# Fitting a minibinder to a Bacteroidales acyltransferase

The target, an acyltransferase from Bacteroidales: MKDRLRRIYYSWLLSMNYISMAFIRKIPSQTIRKQLLRMLGAEISTHVSMFSTVDIRNPKGLKIGRGCSIGPHVMLDARMGLEIKENVTIAYDATIWTLHHEMNSADFHGTGAKTTIEDYAWICSKSILLPGVHIGRGAVVASGAVVTQDVEPYSVVGGIPAKKIGERKVHDFTYEPYTHMHIV

The starting minibinder, 68 residues long: SEEKHEIAFEFSLELFEALKGAKNDEEIDKYFNEFVEKMKEHGISPKLSFYAALFAVYLLLEYKKENN

Co-folded model of the target and the binder:
Amino acid sequence: MKDRLRRIYYSWLLSMNYISMAFIRKIPSQTIRKQLLRMLGAEISTHVSMFSTVDIRNPKGLKIGRGCSIGPHVMLDARMGLEIKENVTIAYDATIWTLHHEMNSADFHGTGAKTTIEDYAWICSKSILLPGVHIGRGAVVASGAVVTQDVEPYSVVGGIPAKKIGERKVHDFTYEPYTHMHIV
Amino acid sequence: SEEKHEIAFEFSLELFEALKGAKNDEEIDKYFNEFVEKMKEHGISPKLSFYAALFAVYLLLEYKKENN
Repeated sequence: MKDRLRRIYYSWLLSMNYISMAFIRKIPSQTIRKQLLRMLGAEISTHVSMFSTVDIRNPKGLKIGRGCSIGPHVMLDARMGLEIKENVTIAYDATIWTLHHEMNSADFHGTGAKTTIEDYAWICSKSILLPGVHIGRGAVVASGAVVTQDVEPYSVVGGIPAKKIGERKVHDFTYEPYTHMHIV
Repeated sequence: SEEKHEIAFEFSLELFEALKGAKNDEEIDKYFNEFVEKMKEHGISPKLSFYAALFAVYLLLEYKKENN
């Protein structure tokens, strides 16, 4: 038994370069998923809900504050640094970038900036944040929006490209998106 | 080194056995934290520690398939 497991272990080491994140994102226990991501350098606070199938580019650039909920099929690109502060909701299939290419450069070099999402921001389903945007406290990014510029606190933005379409009338939030679940 | 890999393998089996018996998320966190500390004490790199932990979780998932 143990000798067989040792041989499997060494074979496993050879395979790990390319399959780790694909494996992690499908592990049923979110506690195990978060621990493995912390071992890769992610700073994930306590009381964070992270659903299965979340995909992360460069975990060591990722910081997630207390109380957040990160829905299934979300992609978090932390290659230039991604800070998600407290009590943020990121809903199903949202995509957050920090790196892209310079379109006005003949060498197509990579460029980008840190993206920051402040407390109580609500990033709705299937929205896209472009590199380097700052999402203000309590802001709402409507479903399907493509955010190309900073969003002011408590603003509601929507569309492609996203424009202000309203304001969040409640500013003194009493909720915490985090839900304690063993399997998600 | 081969010595480091054997140490990592042994601790991966220890983590696997602990996770099989975990009753709640608090115990899972405790066992991971103990594992990480032991790996540091033995001079195991963060990368090898991650691969060893990943192997322990792989064994756990295979165990649960066979017992569910």

The site was mostly helical and largely hydrophobic. Binder helix 1 lay along the target's N-terminal stretch, including K2, R6, Y9 and Y10. Helix 2 faced target T31, Q35 and M39, while helix 3 met a nonpolar surface formed by target W12, M16, F23, I24 and L36.

All structures and binding effects described here were calculated, and none was measured. Each step altered the incumbent, the best design up to that point, and was judged against it.

## Helix 1 and the middle of helix 3

Step 1 combined H5N, E10Q, L13F and A53S. Binder H5 had touched target Y9, Y10 and L13, and E10 had formed salt bridges with target K2 and R6. The binder's own L13 had rested on target K2, and A53 on target M39. Predicted affinity fell sharply. Q10 kept only a hydrogen bond to target K2, whereas the other new residues preserved their contacts and F13 added target L5. The contacts did not explain so large a loss.

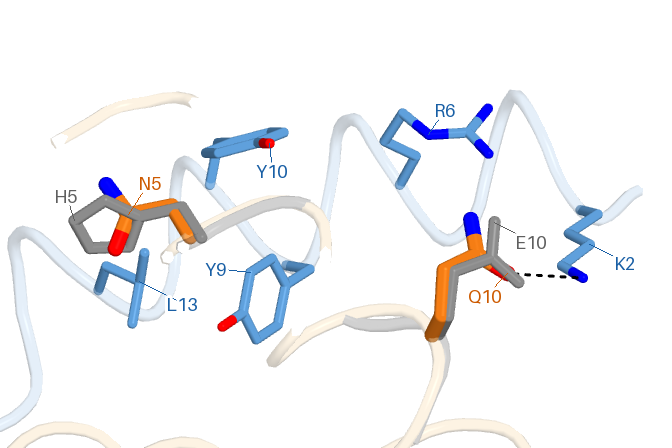
H5N and E10Q beside target K2, R6, Y9, Y10 and L13, with old side chains in gray, new ones in orange and target residues in blue. The close-ups each come from a single predicted structure, whose polar contacts are dashed; the text goes by what most predictions agree on, which may be fewer bonds.

Step 2 made one substitution, V57F, where the binder's valine had nestled against target F23, I27 and I32. It was predicted to be severely damaging. The complex could no longer be modelled with confidence, so the new contacts were unknown. A phenyl ring may have been too large for the space.

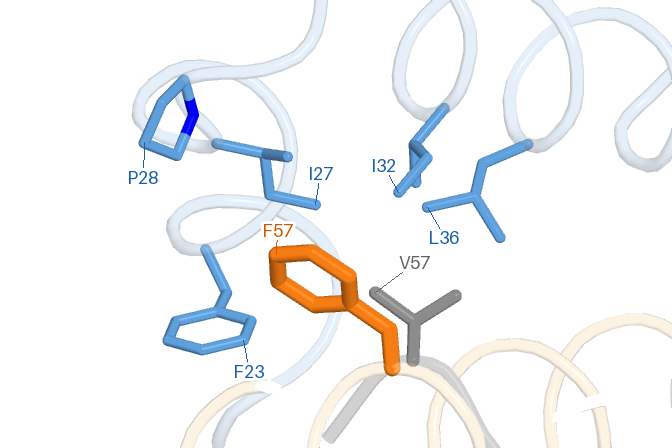
V57F with target F23, I27, P28, I32 and L36.

Step 3 brought together E10M, S12V, D25N and L54F. Binder E10 had paired with target K2 and R6, S12 had grazed target Y9, and D25 had hydrogen-bonded to target T31 and H182. L54 had sat among target W12, M16, S20, F23 and L36. The result was a steep fall in predicted affinity. M10 made no lasting contact, V12 leaned on target Y9, and N25 kept the hydrogen bonds. F54 additionally reached target I24, but binder V57 lost target F23. The rigid ring may have displaced its neighbor, although it was not tested alone.

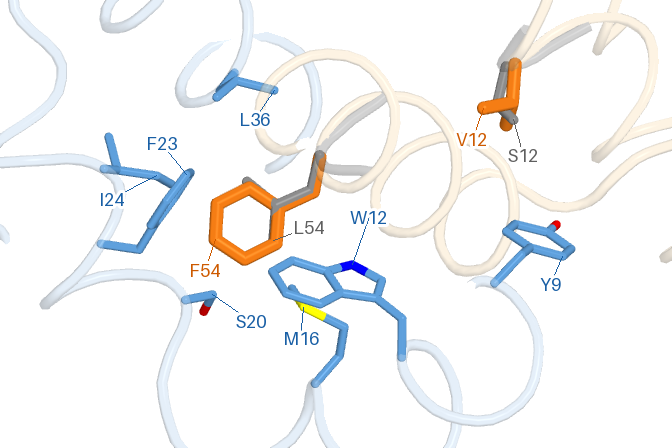
L54F and S12V with target Y9, W12, M16, F23 and I24.

## Helix 2 along target T31 to M39

In step 4, F32V replaced a binder ring that had spanned target I32, Q35, L36 and M39. Predicted affinity fell. Valine reached only Q35, and a new hydrogen bond from binder N33 to that residue did not compensate. The short side chain probably left the hydrophobic patch poorly covered.

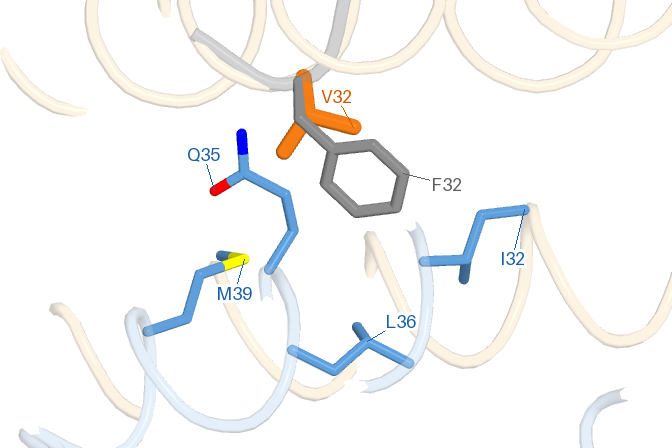
F32V with target I32, Q35, L36 and M39.

Step 5 paired I28Y with V36Q, at binder positions that had touched target T31 and M39, respectively. The pair was predicted to be damaging. Both contacts survived, and Y28 also reached target I32, so the contacts offered no clear reason.

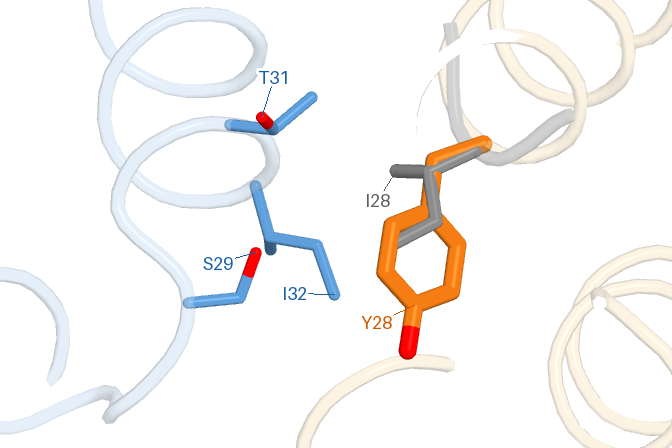
I28Y with target S29, T31 and I32.

Step 6 introduced F32T and F35L. Binder F32 had covered the patch from target I32 to M39, and F35 had also lain against M39. Predicted affinity dropped. T32 only brushed target Q35, L35 had no persistent partner, and binder D29 lost its hydrogen bond to Q35. As with valine at position 32, the smaller side chains apparently could not reach the nonpolar surface.

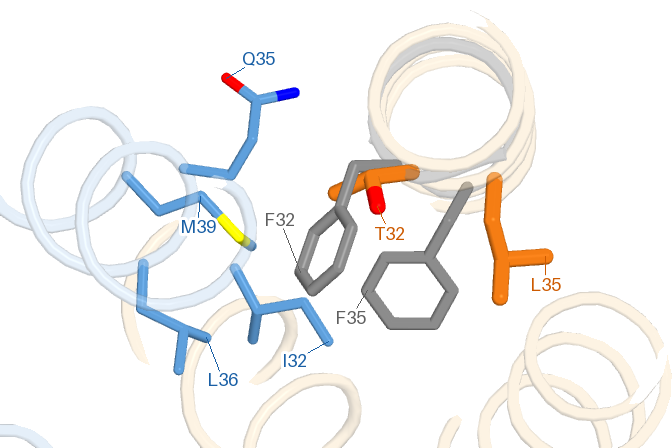
F32T and F35L with target I32, Q35, L36 and M39.

## Aromatic and polar contacts across the helices

Step 7 combined H5F and F50W. Binder H5 had contacted target Y10 and L13 and made a backbone hydrogen bond with Y9, while F50 had pressed against target S20, I24, L36 and L40. The combination was predicted to be highly damaging. F5 merely skimmed target Y9. W50 kept the old partners and added target M39 and a hydrogen bond to the backbone of target L36. Either the contacts lost at position 5 or crowding by the indole could have been responsible.

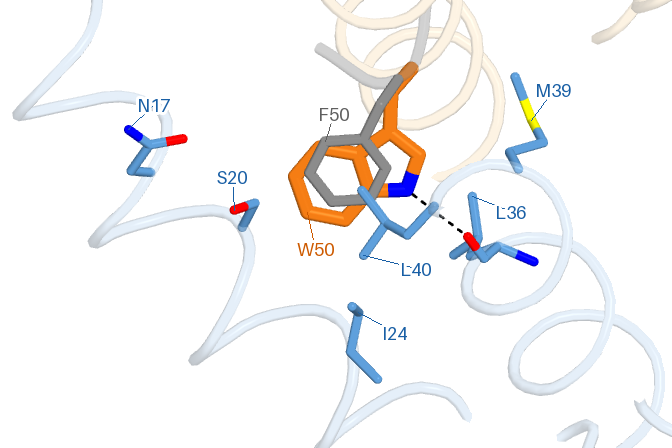
F50W with target S20, I24, L36, M39 and L40.

Step 8 made the substitutions E6V, F9Y, E10Q and D29Q. Binder E6 had formed a salt bridge with target R6 and a hydrogen bond with target Y10. F9 had lain across target K2, L5, R6 and Y9, E10 had paired with K2 and R6, and D29 had hydrogen-bonded to target Q35. Predicted affinity declined. V6 and Q10 disengaged, the new tyrosine lost target K2 and L5, and Q29 touched Q35 without the hydrogen bond. Helix 1 seemed to have loosened overall, with no single substitution identifiable as the cause.

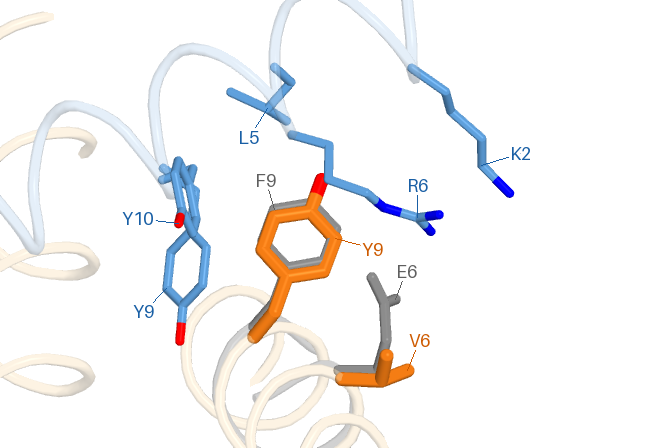
F9Y and E6V with target K2, L5, R6, Y9 and Y10.

Step 9 introduced E2H, D29N, V36K and S49A. Binder E2 had been only marginally in contact with target Y10, as had S49 with target M39. D29 had hydrogen-bonded to target Q35, and V36 had touched M39. The set was predicted to be advantageous, and all four substitutions entered the incumbent. N29 preserved the bond to Q35, while H2 and A49 remained peripheral. K36 kept M39 and added its own bond to Q35. Lysine can lay its hydrocarbon stem on a methionine while its amine reaches a polar partner, which may have contributed to the shared gain.

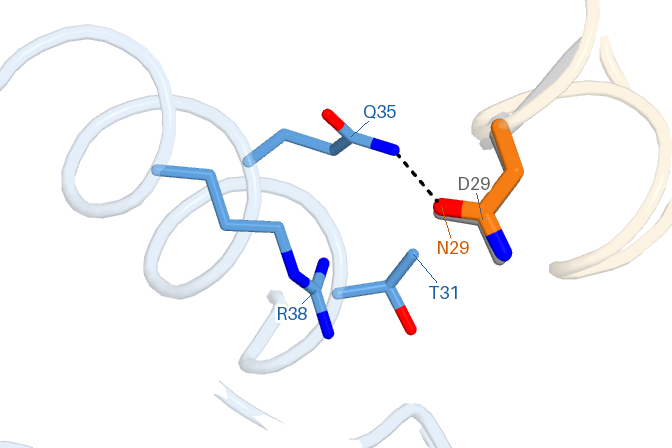
D29N with target T31, Q35 and R38.

Step 10 combined N29Q, F32L, F35Y and F55Y. Binder N29 had bonded to target Q35, F32 had touched target I32, Q35 and M39, and F35 had rested on M39. F55 had sat against target I8, Y9 and W12. Predicted affinity fell a long way. Q29 kept its bond, and Y55 added one to the backbone of target L5. However, L32 lost M39, Y35 scarcely reached it, and binder K36 no longer bonded to Q35. Uncovering the methionine was one plausible cause, and burying a hydroxyl at position 55 another.

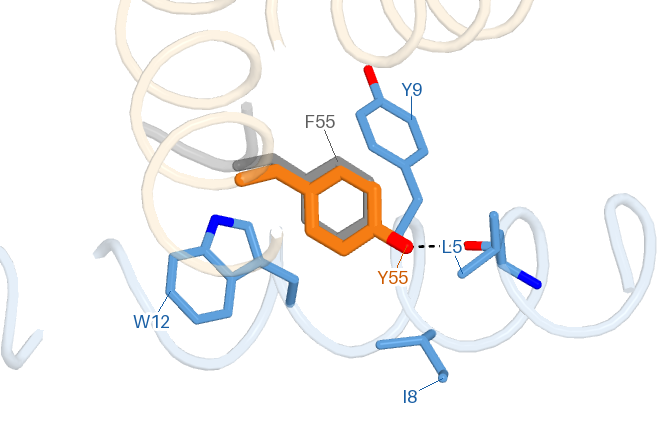
F55Y with target L5, I8, Y9 and W12.

## Helix 3 and the hydrophobic surface

Step 11 tested F50A alone. The binder's ring had contacted target S20, I24, L36, M39 and L40. Predicted affinity rose, and A50 was carried forward. Alanine touched only M39 and L40, but elsewhere binder L48 gained target L13, binder I28 gained target I32, and binder F9 formed a backbone hydrogen bond with target Y9. Removing the ring may have let the helices settle more comfortably, a reading consistent with the poor result of the design containing W50.

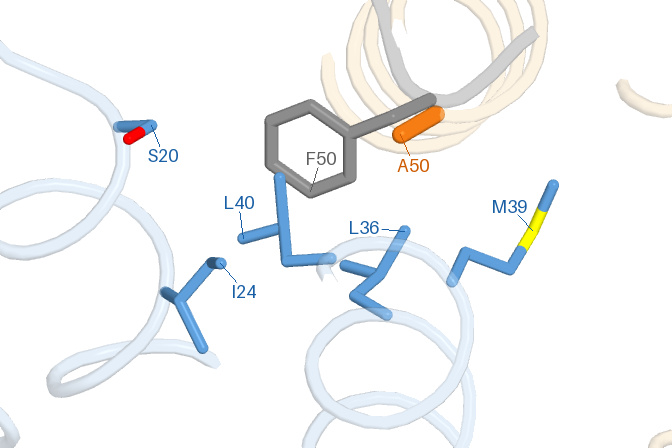
F50A with target S20, I24, L36, M39 and L40.

Step 12 paired A52S with L54M. Binder A52 had only just reached target Y9, and L54 had contacted target W12, M16, F23, I24 and L36. The pair was predicted to be advantageous and joined the incumbent. S52 hydrogen-bonded to Y9, while M54 kept the leucine's partners and extended to target S20 and L40. Binder K47 and Y51 also gained hydrogen bonds to the target. Flexible, unbranched methionine may have filled space vacated by F50, although the serine could equally have supplied the gain.

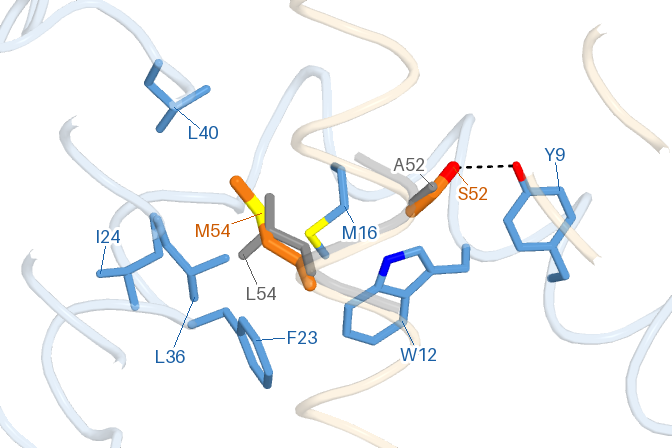
L54M and A52S with target Y9, W12, M16, F23, I24, L36 and L40.

Step 13 tried V57F on this new background, where the valine still touched target F23, I27 and I32. The substitution was predicted to be damaging, though less so than in step 2. F57 held the same partners, but binder L61 lost target F23. Both results suggested a space better suited to valine than to a ring.

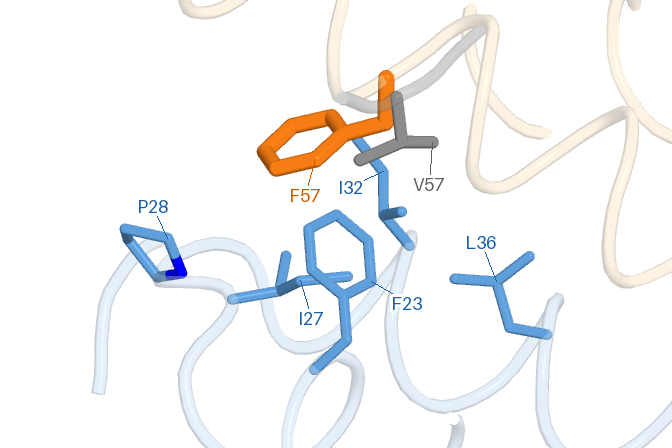
V57F with target F23, I27, P28, I32 and L36.

Step 14 made the substitutions D25Y, N29S, Y51I and M54I. Binder D25 had hydrogen-bonded to target T31 and H182, and N29 to target Q35. Y51 had lain on target L13, M16 and N17, with hydrogen bonds to W12, M16 and N17, while M54 had stretched from target W12 to L40. Predicted affinity went down. The new serine kept its bond, but Y25 and I51 made none, and I54 fell short of target S20 and L40. Lost polar contacts and shorter reach probably both contributed.

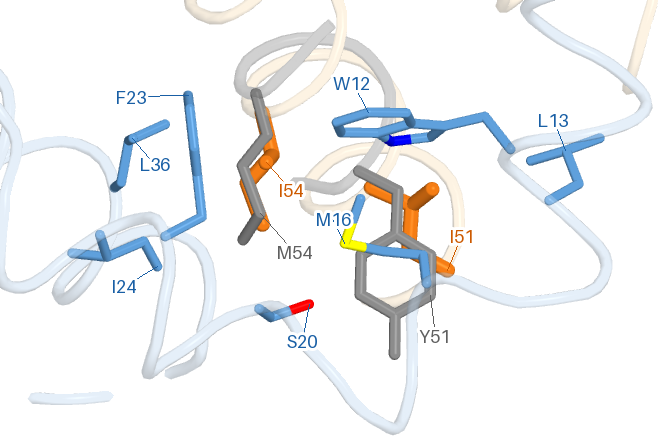
M54I and Y51I with target W12, L13, M16, S20, F23, I24 and L36.

## Helix 1 along the target's N-terminus

In step 15, E10K reversed the charge of the binder glutamate that had paired with target K2 and R6. It was predicted to be tolerated, with no clear gain, and the incumbent stayed. K10 found no stable partner, and binder L13 lost target K2. These salt bridges were probably worth little, perhaps because water competed for them, so their loss alone was unlikely to explain steps 1, 3 and 8.

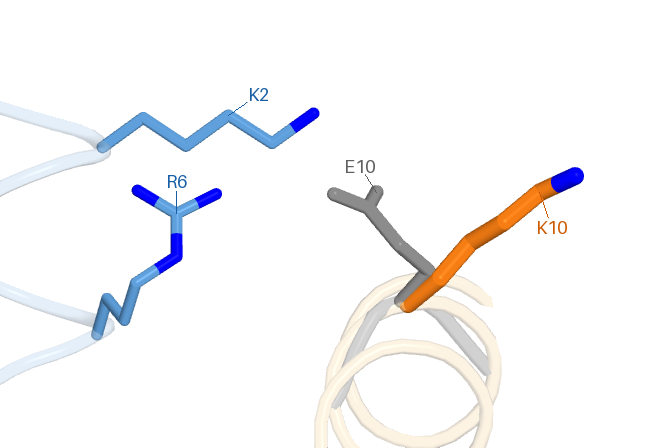
E10K with target K2 and R6.

Step 16 combined H5E and Y63W. Binder H5 had touched target Y10 and L13, whereas Y63 had made no regular contact. Predicted affinity was essentially unchanged, and neither substitution was kept. E5 retained both partners and made a backbone hydrogen bond with target Y9, while W63 stayed clear of the interface. Histidine itself therefore seemed dispensable at position 5.

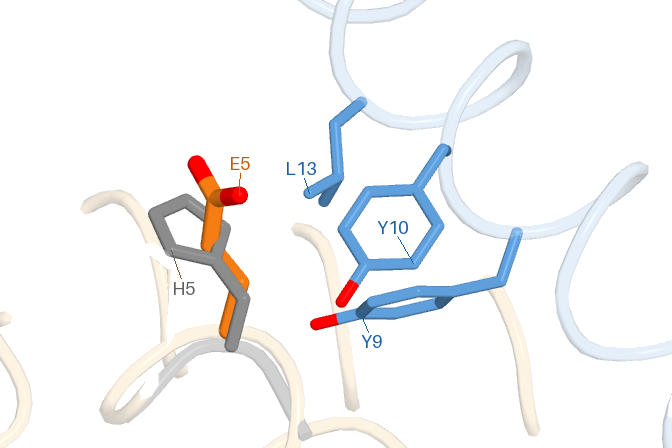
H5E with target Y9, Y10 and L13.

## What the target wants from a binder

The best design was the incumbent from step 12, carrying E2H, D29N, V36K, S49A, F50A, A52S and L54M. Its interface was modelled with confidence, and its predicted affinity was far above that of the start.

Its sequence: SHEKHEIAFEFSLELFEALKGAKNDEEINKYFNEFKEKMKEHGISPKLAAYSAMFAVYLLLEYKKENN

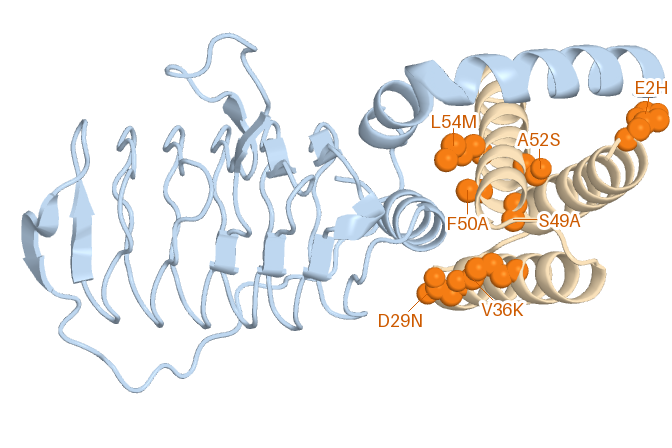
The final complex, with the target in pale blue, the binder in pale orange and side chains differing from the start as orange spheres.

The predictions favored a hydrophobic center with carefully matched side-chain sizes. Substitutions tested alone supported phenylalanine at binder position 32, over target I32, L36 and M39, alanine at 50, and valine at 57 beside target F23. Combined substitutions pointed less firmly to flexible methionine at 54 and to keeping aromatic F9, F35, Y51 and F55.

Around that center, the favored design offered hydrogen-bonding groups: binder S52 to target Y9, K47 and Y51 to target N17, D25 to target T31 and H182, and N29 and K36 to target Q35. Binder E6 paired with target R6, whereas position 10 tolerated either charge and position 5 accepted another polar residue.

The predictions argued against shrinking position 32, placing large rings at 50 or 57, and possibly stiffening or branching position 54. Extra contacts at one residue were no guarantee of higher predicted affinity, and the fit of the neighboring side chains appeared to matter as much.